Antibody Fv designs against a Bacteroidota pyridoxal 5'-phosphate synthase

Target, pyridoxal 5'-phosphate synthase: METKPIEIFSKWFSEELNLTKVSIPSACCLSTIGIDNYPNARFVALKGIVNDNFIVTGTLTSRKGLEINETNKVALTFWWTETERQVRIQGNAIELNKNLADKYFSKRNRDSQIVSIVSNQGQTLKDIEILNSKYREIEIKSSNQLLTRPENWGGYEIEPIRIEFLEFKTTRFHDRKLYEIKNGRWEETVLQP

Starting Fv, with heavy (HC) and light (LC) chains each numbered sequentially: VH: EVKLEESGGGLVQPGGSMKLSCVASGFTFYSVDMNWVRQSPEKGLEWVAEIDLWLGFGVTYYAESVKGRFTISSDKSKRSVYLQMNNLRAEDTGIYFCSLEIQLDEYWGQGTLVTVSS VL: QAVVTQESALTTSPGETVTLTCRSSTGAVRRSYNVNWVQEKPDHLFTGLIGGTDDRNPGVPARFSGSLIGDKAALTITGAQTDDEAIYFCALWYNKQEVFGGGTKLTVL

Predicted structure:
């Protein structure tokens, strides 16, 4: 009988969601291979799972785009404090279809849309009131119009090849299970902690 | 193959209540948008409600004509979406379709007839 | 509240190219409107054709294409066939609501 790690992931995520009070409970660390051979990482939000692929969205500026274009091998890491669980995912990233990115953007809260438009992610911020002023300008200027997705906002669809589940126990021997795609099927291996 | 089957339609008097069901299969039920859309001769196609099913909970949206009277919900089974209709009116008469959007691909059921008449 | 307007009826002939349009009272239709096109055939048989403005659903013939033309969304049938005779609806997403047009009855003679 084939084990379905995506269902385990979804169950664990749901259990954490029921307990956590963090503002972005779907946050995860997206790790990429840097063009200078140093690993690079940043937080992104998981938006969904479609056809067993993980979807993340956000401001995807030139640096991480260049890294993924050079090699599409990535990792996602989740740390769930309330349930004391870690999930590690390795997979292949493909830039999210532009029409899908438009759909995900169109369903964001309007305040989140405006922030995505006004913030020059990664630039030096001299004064927070500059951003507050830009926010108010867009809010007034666009009060009756749909906001257009900024070109640097998008996402990735990540096809997993390995998923590792780590559950911390009250004993010192934490439960670790690895799922790998082999011959088109998920195979489970129990790992030493 | 994606399949949608609506049920629960029938005859009901004004002011009454009815619950429609839509059973869906043939896809992974994690990141889909499910809709109720109705058709009548007077108004054509009219969107009624949407639930965006996302990792164990859903965001709901309603047409102004049904807010406060209709409730869209989903089953923990991951395969059913419901439309609870209260305080029904004659203008709610129509064929009710369940539709599903997976990413950009849209699928429709065959509909269930709701008749609101004395 | 958005009002979506389509031609009420269009007539074409087999082999011809026909374009159906979808206009919004809210202004120019953009990709952020996530326009869908749906075909209705007799006995209320609905088939999704186009999503996200121009993305063809699986199994939909290549003669169907979606686009934006000027301020409107468009469905183009290149080389119409007699079995394309149907009612075609567009729908768009605006202000957390989906809004359908009135539908275009396409006749193929």
């Amino acid at each position: 009988m084939e084990t379905k790690p995506i269902e385990i992931f979804s169950k664990w995520f749901s259990e954490e969601l029921n307990l956590t009070k963090v503002s972005i409970p779907s946050a995860c660390c997206l790790s990429t291979i840097g063009i200078d051979n140093y690993p690079n990482a940043r937080f992104v939000a998981l938006k969904g799972i479609v056809n067993d692929n993980f979807i993340v969205t956000g401001t995807l500026t030139s640096r991480k785009g260049l890294e993924i274009n050079e090699t599409n091998k990535v990792a996602l890491t989740f740390w769930w404090t309330e349930t004391e669980r870690q999930v590690r995912i390795q997979g292949n990233a493909i830039e999210l279809n532009k029409n899908l990115a438009d759909k995900y953007f169109s369903k964001r809260n309007r305040d989140s849309q405006i922030v995505s438009i006004v913030s020059n992610q990664g630039q030096t911020l001299k004064d927070i009131e500059i951003l507050n002023s830009k926010y108010r300008e867009i809010e007034i200027k666009s009060s009756n119009q749909l906001l257009t997705r900024p070109e640097n906002w998008g996402g990735y669809e990540i096809e997993p090849i390995r998923i590792e589940f780590l559950e911390f126990k009250t004993t010192r021997f934490h439960d670790r299970k690895l799922y790998e795609i082999k011959n088109g099927r998920w195979e489970e291996t129990v790992l030493q902690p | 193959e994606v399949k949608l089957e609506e049920s629960g339609g029938g005859l009901v008097q004004p002011g009454g209540s009815m619950k429609l069901s839509c059973v869906a299969s043939g896809f992974t039920f994690y990141s889909v948008d499910m809709n109720w859309v109705r058709q009548s001769p007077e108004k054509g196609l009219e969107w009624v409600a949407e639930i965006d099913l996302w990792l164990g909970f859903g965001v709901t949206y309603y047409a102004e004509s049904v807010k406060g009277r209709f409730t869209i919900s989903s089953d923990k089974s991951k395969r059913s979406v419901y439309l609870q209709m209260n305080n029904l009116r004659a203008e709610d008469t129509g064929i009710y379709f369940c539709s599903l959007e997976i990413q950009l691909d849209e699928y429709w059921g065959q509909g269930t007839l709701v008749t609101v008449s004395s | 509240q958005a009002v979506v307007t389509q031609e009420s009826a269009l007539t074409t002939s087999p082999g011809e190219t026909v374009t159906l349009t979808c206009r919004s009272s809210t202004g120019a239709v953009r990709r952020s409107y996530n326009v869908n096109w749906v075909q209705e055939k007799p006995d209320h048989l609905f088939t999704g054709l186009i999503g996200g403005t121009d993305d063809r659903n699986p199994g939909v013939p290549a003669r169907f294409s979606g686009s934006l033309i000027g301020d409107k969304a468009a469905l183009t049938i290149t080389g119409a066939q007699t079995d394309d005779e149907a009612i075609y609806f567009c729908a768009l997403w605006y202000n957390k609501q989906e809004v359908f047009g009135g539908g275009t009855k396409l006749t193929v003679l």

All structures and binding outcomes here were computed, not measured.

1. HC F57L and HC L104F together left the Fv far less likely to bind, by the model. In the starting template, F57 in CDR-H2 had rested on target L17, and L104 in CDR-H3 on the target helix at N99 and L100. The new complex could not be placed reliably. A bulkier ring at 104 may have crowded the helix, but neither swap could be blamed individually.

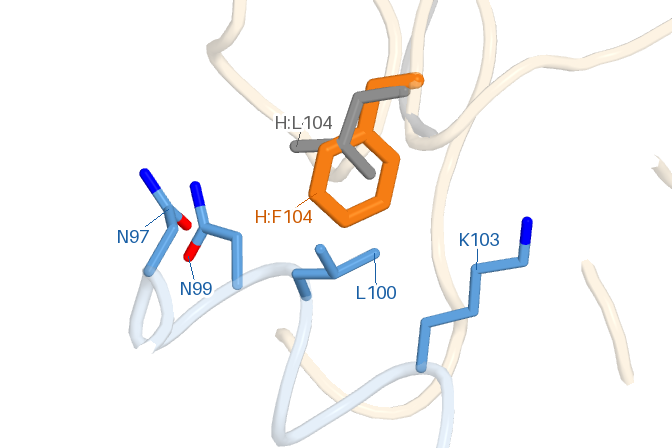
HC L104F near target N99, L100 and K103, with the old side chain gray, the new one orange and target residues blue. These views use one predicted model apiece and draw its polar contacts as dashes; the description keeps to bonds found in a majority of the models.

2. With HC Y30R and HC D52T, predicted affinity was about unchanged. In CDR-H1, R30 kept the tyrosine's packing on target I6, gave up target S10 and formed a salt bridge with target D52. In CDR-H2, T52 lost the aspartate's salt bridge to target K107. One ion pair may have paid for the other, and the starting Fv remained the template.

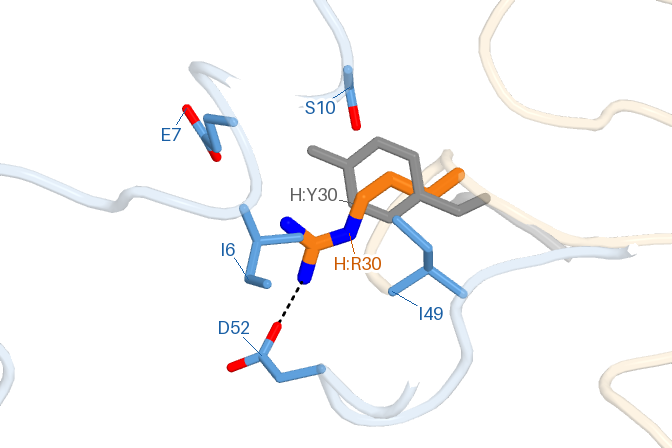
HC Y30R beside target I6, S10 and D52.

3. The design with HC F29S and LC Y33N came out ahead in the prediction and became the template. F29 in CDR-H1 had made no consistent contact, whereas S29 hydrogen-bonded to the backbone of target I49 and packed on target V50. HC Y30 also gained a backbone-to-backbone bond with I49. In CDR-L1, N33 lay on target L146 as the tyrosine had. The contacts suggested that CDR-H1 now fitted the target strand better, though the swaps were not tested separately.

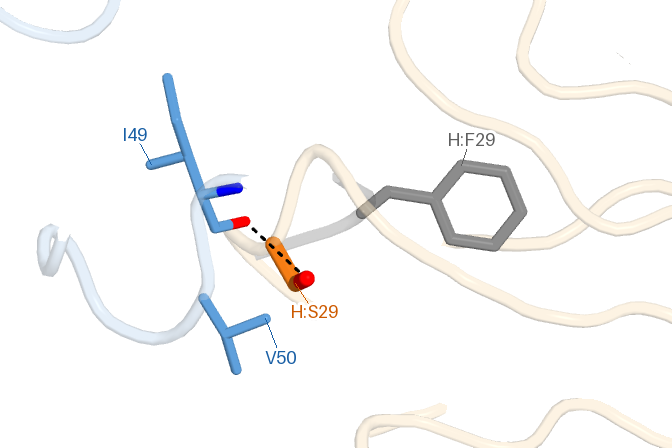
HC F29S next to target I49 and V50.

4. HC W54D with LC R31S made no real difference to predicted affinity, so neither was kept. The CDR-H2 tryptophan had covered target F13, L46, K47 and G48 and bonded to the L46 backbone; the aspartate only grazed K47. Neighboring HC L55 moved onto L46 and G48, perhaps making up the loss. In CDR-L1, S31 hydrogen-bonded to target D102, replacing the arginine's bond to target N99.

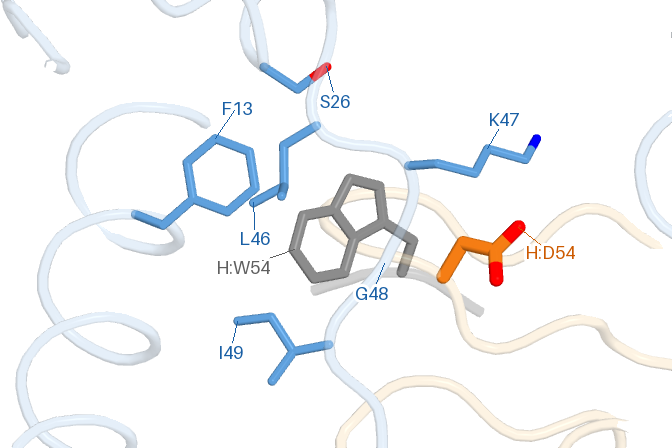
HC W54D among target F13, L46, K47 and G48.

5. Predicted affinity was higher with HC S31T and LC N34L, and both entered the template. T31 in CDR-H1 stayed on target G48 and still bonded to the backbone of target I49. In CDR-L1, N34 had touched target K103 and hydrogen-bonded to target S106, while L34 gave up that bond and packed across D102, K103 and S106. LC S32 gained a backbone bond to S106. Even charged residues have nonpolar stems, and covering them with leucine plausibly helped, although the threonine may have contributed too.

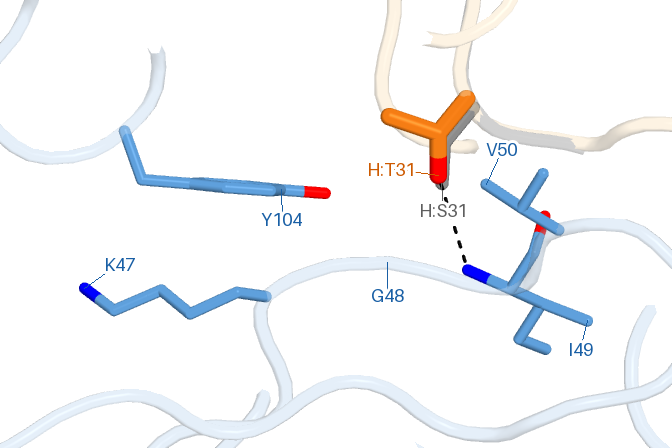
HC S31T against target G48, I49 and V50.

6. Swapping in LC R31K and LC D54S made the Fv more likely to bind, by the model, and gave a new template. The arginine had bonded to target N99 and formed a salt bridge with target D102, while the lysine simply packed on D102. In CDR-L2, S54 preserved the aspartate's bond to N99, LC G52 regained a backbone bond to N99, and LC D55 reached target N97. A small neutral residue may have let this loop settle closer, outweighing the lost salt bridge.

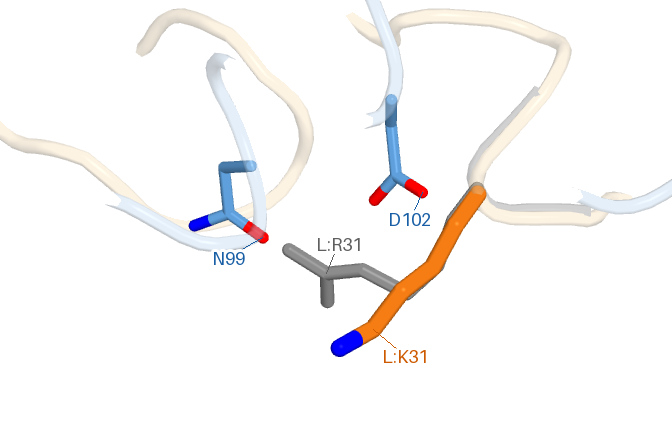
LC R31K beside target N99 and D102.

7. LC R30Y plus LC K31W fell behind in the prediction and were dropped. R30 had only brushed target L146 and T148, and Y30 found no lasting partner. W31 skimmed target N99 and D102 without matching the lysine's packing on D102. These CDR-L1 aromatics apparently had no pocket to fill, and two positive charges had been removed near an acidic target residue.

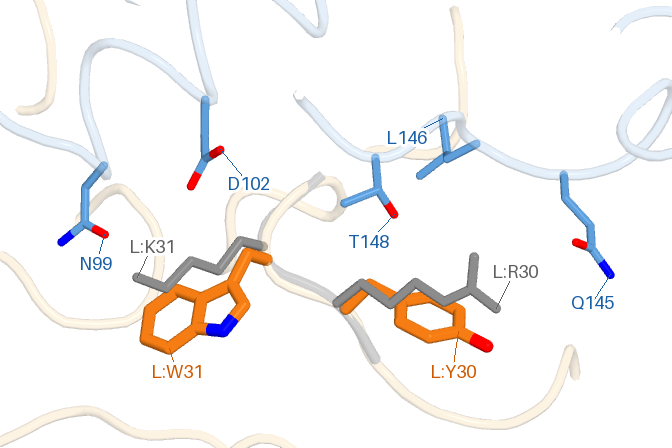
LC R30Y and LC K31W with target N99, D102, L146 and T148.

8. The pairing of HC G56V and LC E98W finished level with the template in the prediction and was not adopted. G56 had hardly reached target L17, while V56 packed on target P25. CDR-H2 contacts rearranged: HC W54 left target F13, L46 and K47 for Y104, and HC L55 took up L46 and G48. This looked like an even exchange. Position 98 in CDR-L3 had no consistent target contact with either residue.

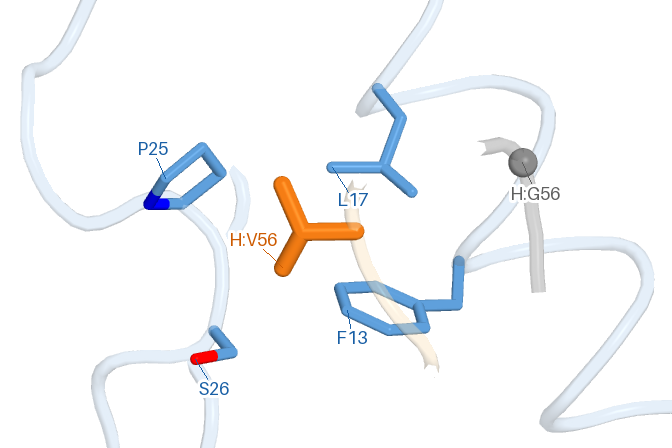
HC G56V near target F13, L17 and P25, with the old binder laid onto the new pose.

9. After HC Y30L and HC Q103G, the Fv was about as likely to bind, by the model, and the template stood. L30 reproduced the tyrosine's packing on target I6, S10 and I49 and its backbone bond to I49, so an aromatic ring seemed unnecessary. In CDR-H3, G103 lost the glutamine's packing on target V50 and L100 and its bond to target E157, but kept the backbone bond to target K103. New bonds from HC T28 to target D52 and HC K76 to target S14 may have compensated.

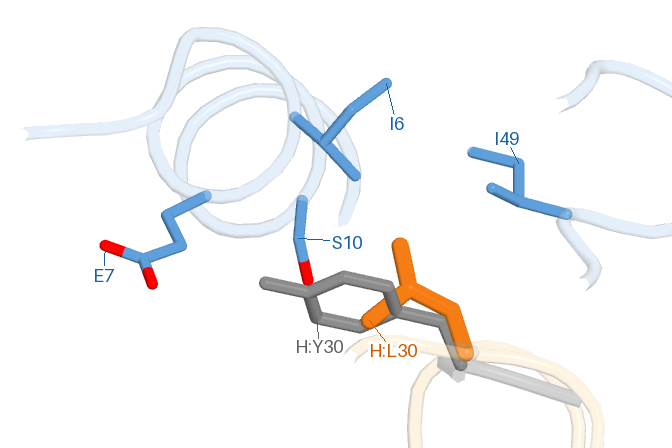
HC Y30L against target I6, S10 and I49.

10. Combining HC F57G with HC Q103G left predicted affinity essentially where it was, and neither was retained. G57 lost the contact with target L17, and G103 again held only its backbone bond to target K103. Both side chains thus appeared dispensable. That made L104F the stronger suspect in design 1, although leucine at 57 could have caused trouble that glycine did not.

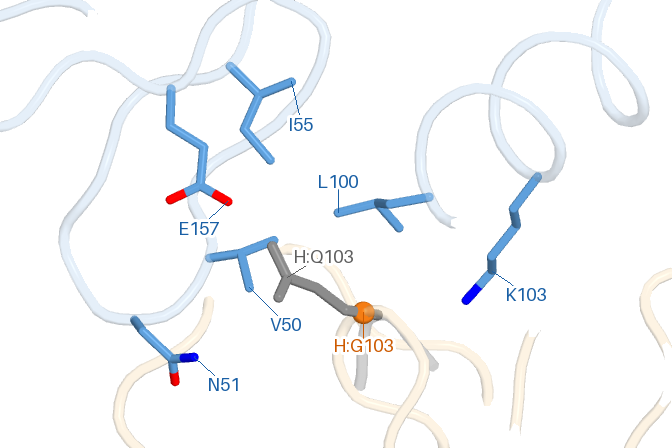
HC Q103G near target V50, L100, K103 and E157.

11. The model rated LC L34I with LC G52T less likely to bind, so the template was unchanged. I34 touched the same target residues as leucine: D102, K103 and S106. T52 in CDR-L2 kept the backbone bond to target N99 and added packing there, while HC L104 lost touch with K103. The contacts explained little, though both new residues branch close to the backbone and might have disturbed a snug fit against the helix.

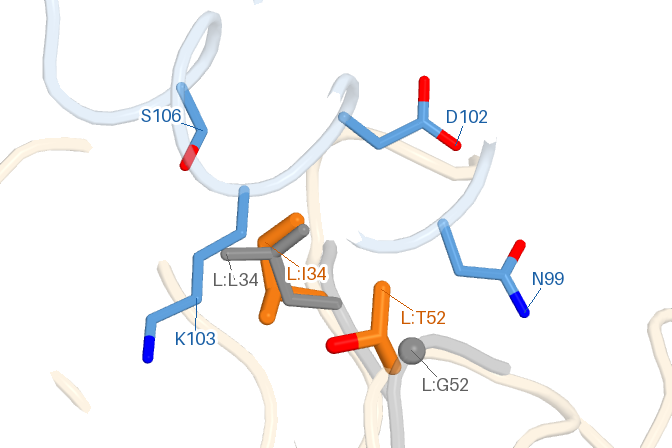
LC L34I and LC G52T along target N99, D102, K103 and S106.

12. Predicted affinity was much lower for HC T31S with LC L34E, and the design was discarded. S31 only skirted target K47 through V50, without the threonine's bonds to I49. E34 packed on target K103 and bonded to S106, but no longer covered D102. Contacts also vanished between HC Q103 and target K103, LC K31 and target D102, and LC W93 and target K107. Repulsion between the glutamate and D102 could have loosened the whole interface.

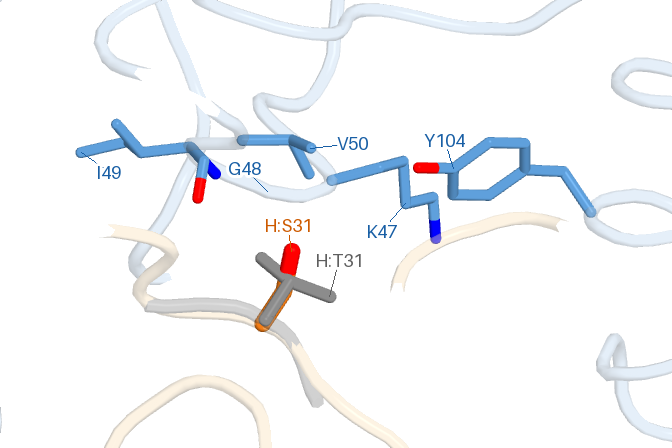
HC T31S alongside target K47 through V50.

13. HC D33A and HC G56T came out even with the template in the prediction and were not carried forward. A33 in CDR-H1 lost the aspartate's salt bridges to target K103 and K107, while T56 packed on target S14 where glycine had just grazed target L17. The new packing may have offset the loss, or HC E50, D52 and E101 may have supplied enough negative charge for the two lysines.

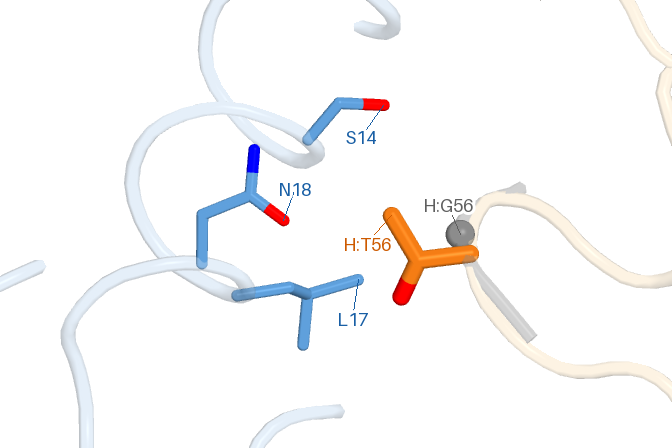
HC G56T near target S14, L17 and N18.

14. For HC T31S with HC Q103E, predicted affinity held roughly steady, and the template stayed. S31 lost the packing on target G48 but kept a bond to the target I49 backbone. E103 retained the glutamine's packing and backbone bond, though the bond to target E157 became a close approach of like charges. Since serine at 31 was tolerated here, LC L34E was the likelier cause of the drop in design 12.

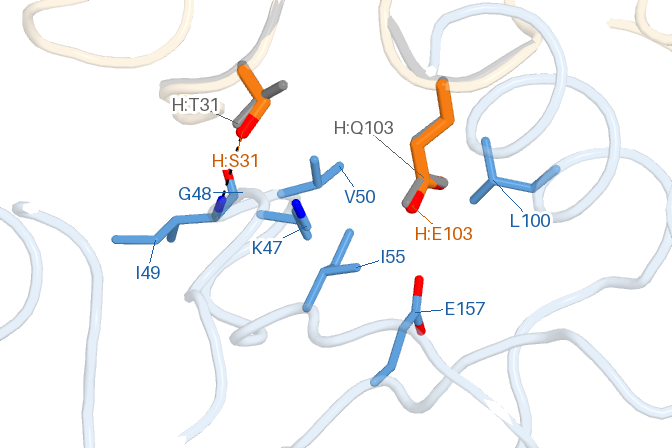
HC T31S and HC Q103E with target G48, I49, V50, L100 and E157.

15. A design carrying HC E50Q and HC Q103H was neither more nor less likely to bind, by the model, and was set aside. Q50 in CDR-H2 turned the salt bridge with target K107 into a hydrogen bond, which seemed sufficient with other acids nearby. H103 lost the bond to target E157 but still packed on target V50 and L100. Like glutamine, glycine and glutamate, it kept the backbone bond to target K103.

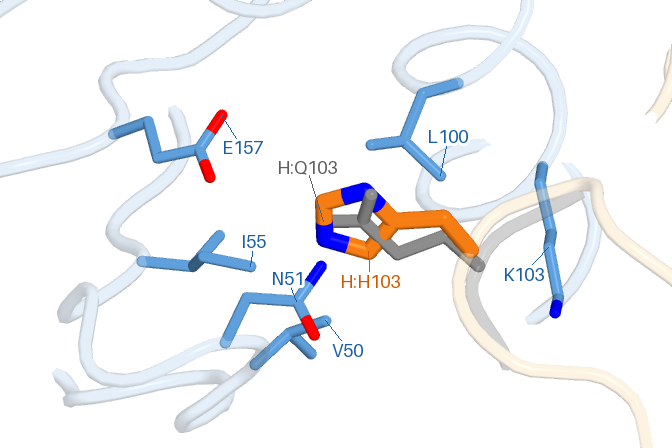
HC Q103H among target V50, L100, K103 and E157.

16. HC Y30D together with LC K31R lowered predicted affinity. D30 kept the backbone bond to target I49 and bonded to target S10, but lost the tyrosine's packing, including on target I6. Leucine and arginine had both reached I6, so a short acid probably suited this patch poorly. R31 recovered its bond to target N99 and salt bridge with target D102, but also approached the like-charged target R149. Either swap could have been responsible.

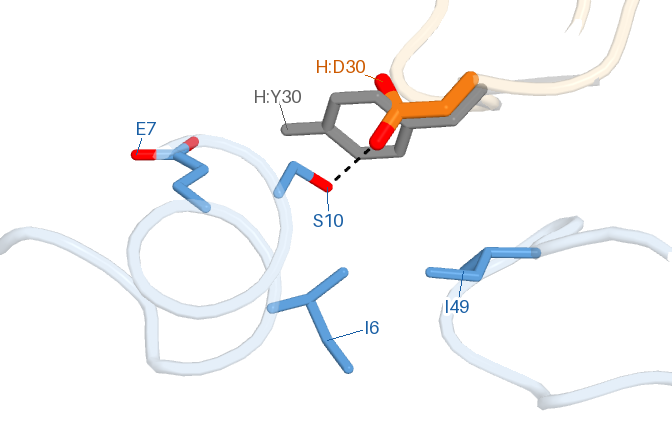
HC Y30D near target I6, E7, S10 and I49.

The best Fv was design 6, which came out far ahead of the start in the prediction and had a confidently modelled interface. It carried HC F29S and S31T, plus LC R31K, Y33N, N34L and D54S.

Final sequence: VH: EVKLEESGGGLVQPGGSMKLSCVASGFTSYTVDMNWVRQSPEKGLEWVAEIDLWLGFGVTYYAESVKGRFTISSDKSKRSVYLQMNNLRAEDTGIYFCSLEIQLDEYWGQGTLVTVSS VL: QAVVTQESALTTSPGETVTLTCRSSTGAVRKSNLVNWVQEKPDHLFTGLIGGTSDRNPGVPARFSGSLIGDKAALTITGAQTDDEAIYFCALWYNKQEVFGGGTKLTVL

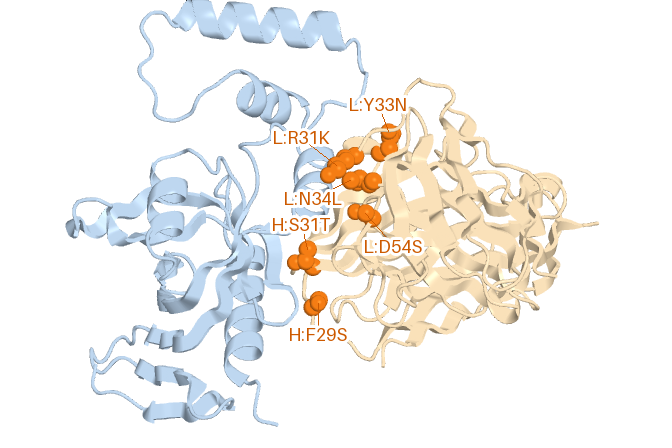
The whole final complex, with the target pale blue, the binder pale orange and side chains that differ from the start as orange spheres.

The predictions favored a binder that held two parts of this target. Along the target strand at G48 to V50, they favored serine at HC 29, a small hydroxyl-bearing residue at HC 31, and backbone bonds from HC 30 and 31 to I49. HC 30 did best with enough length to cover target I6. Along the target helix from N99 to K107, they favored leucine at LC 34 and HC 104, lysine at LC 31, and glycine and serine at LC 52 and 54, where the loop bonded to N99. Acids at HC 33, 50, 52 and 101 matched target K103 and K107, though each of the first three could be replaced in some design. HC 54, 56, 57 and 103 tolerated considerable change.

The predictions argued most strongly against an acid at LC 34 and a bulky ring at HC 104. They also disfavored an acid at HC 30, aromatics at LC 30 and 31, and isoleucine at LC 34 alongside threonine at LC 52. Because every swap came with a partner, these preferences for individual positions remained inferences.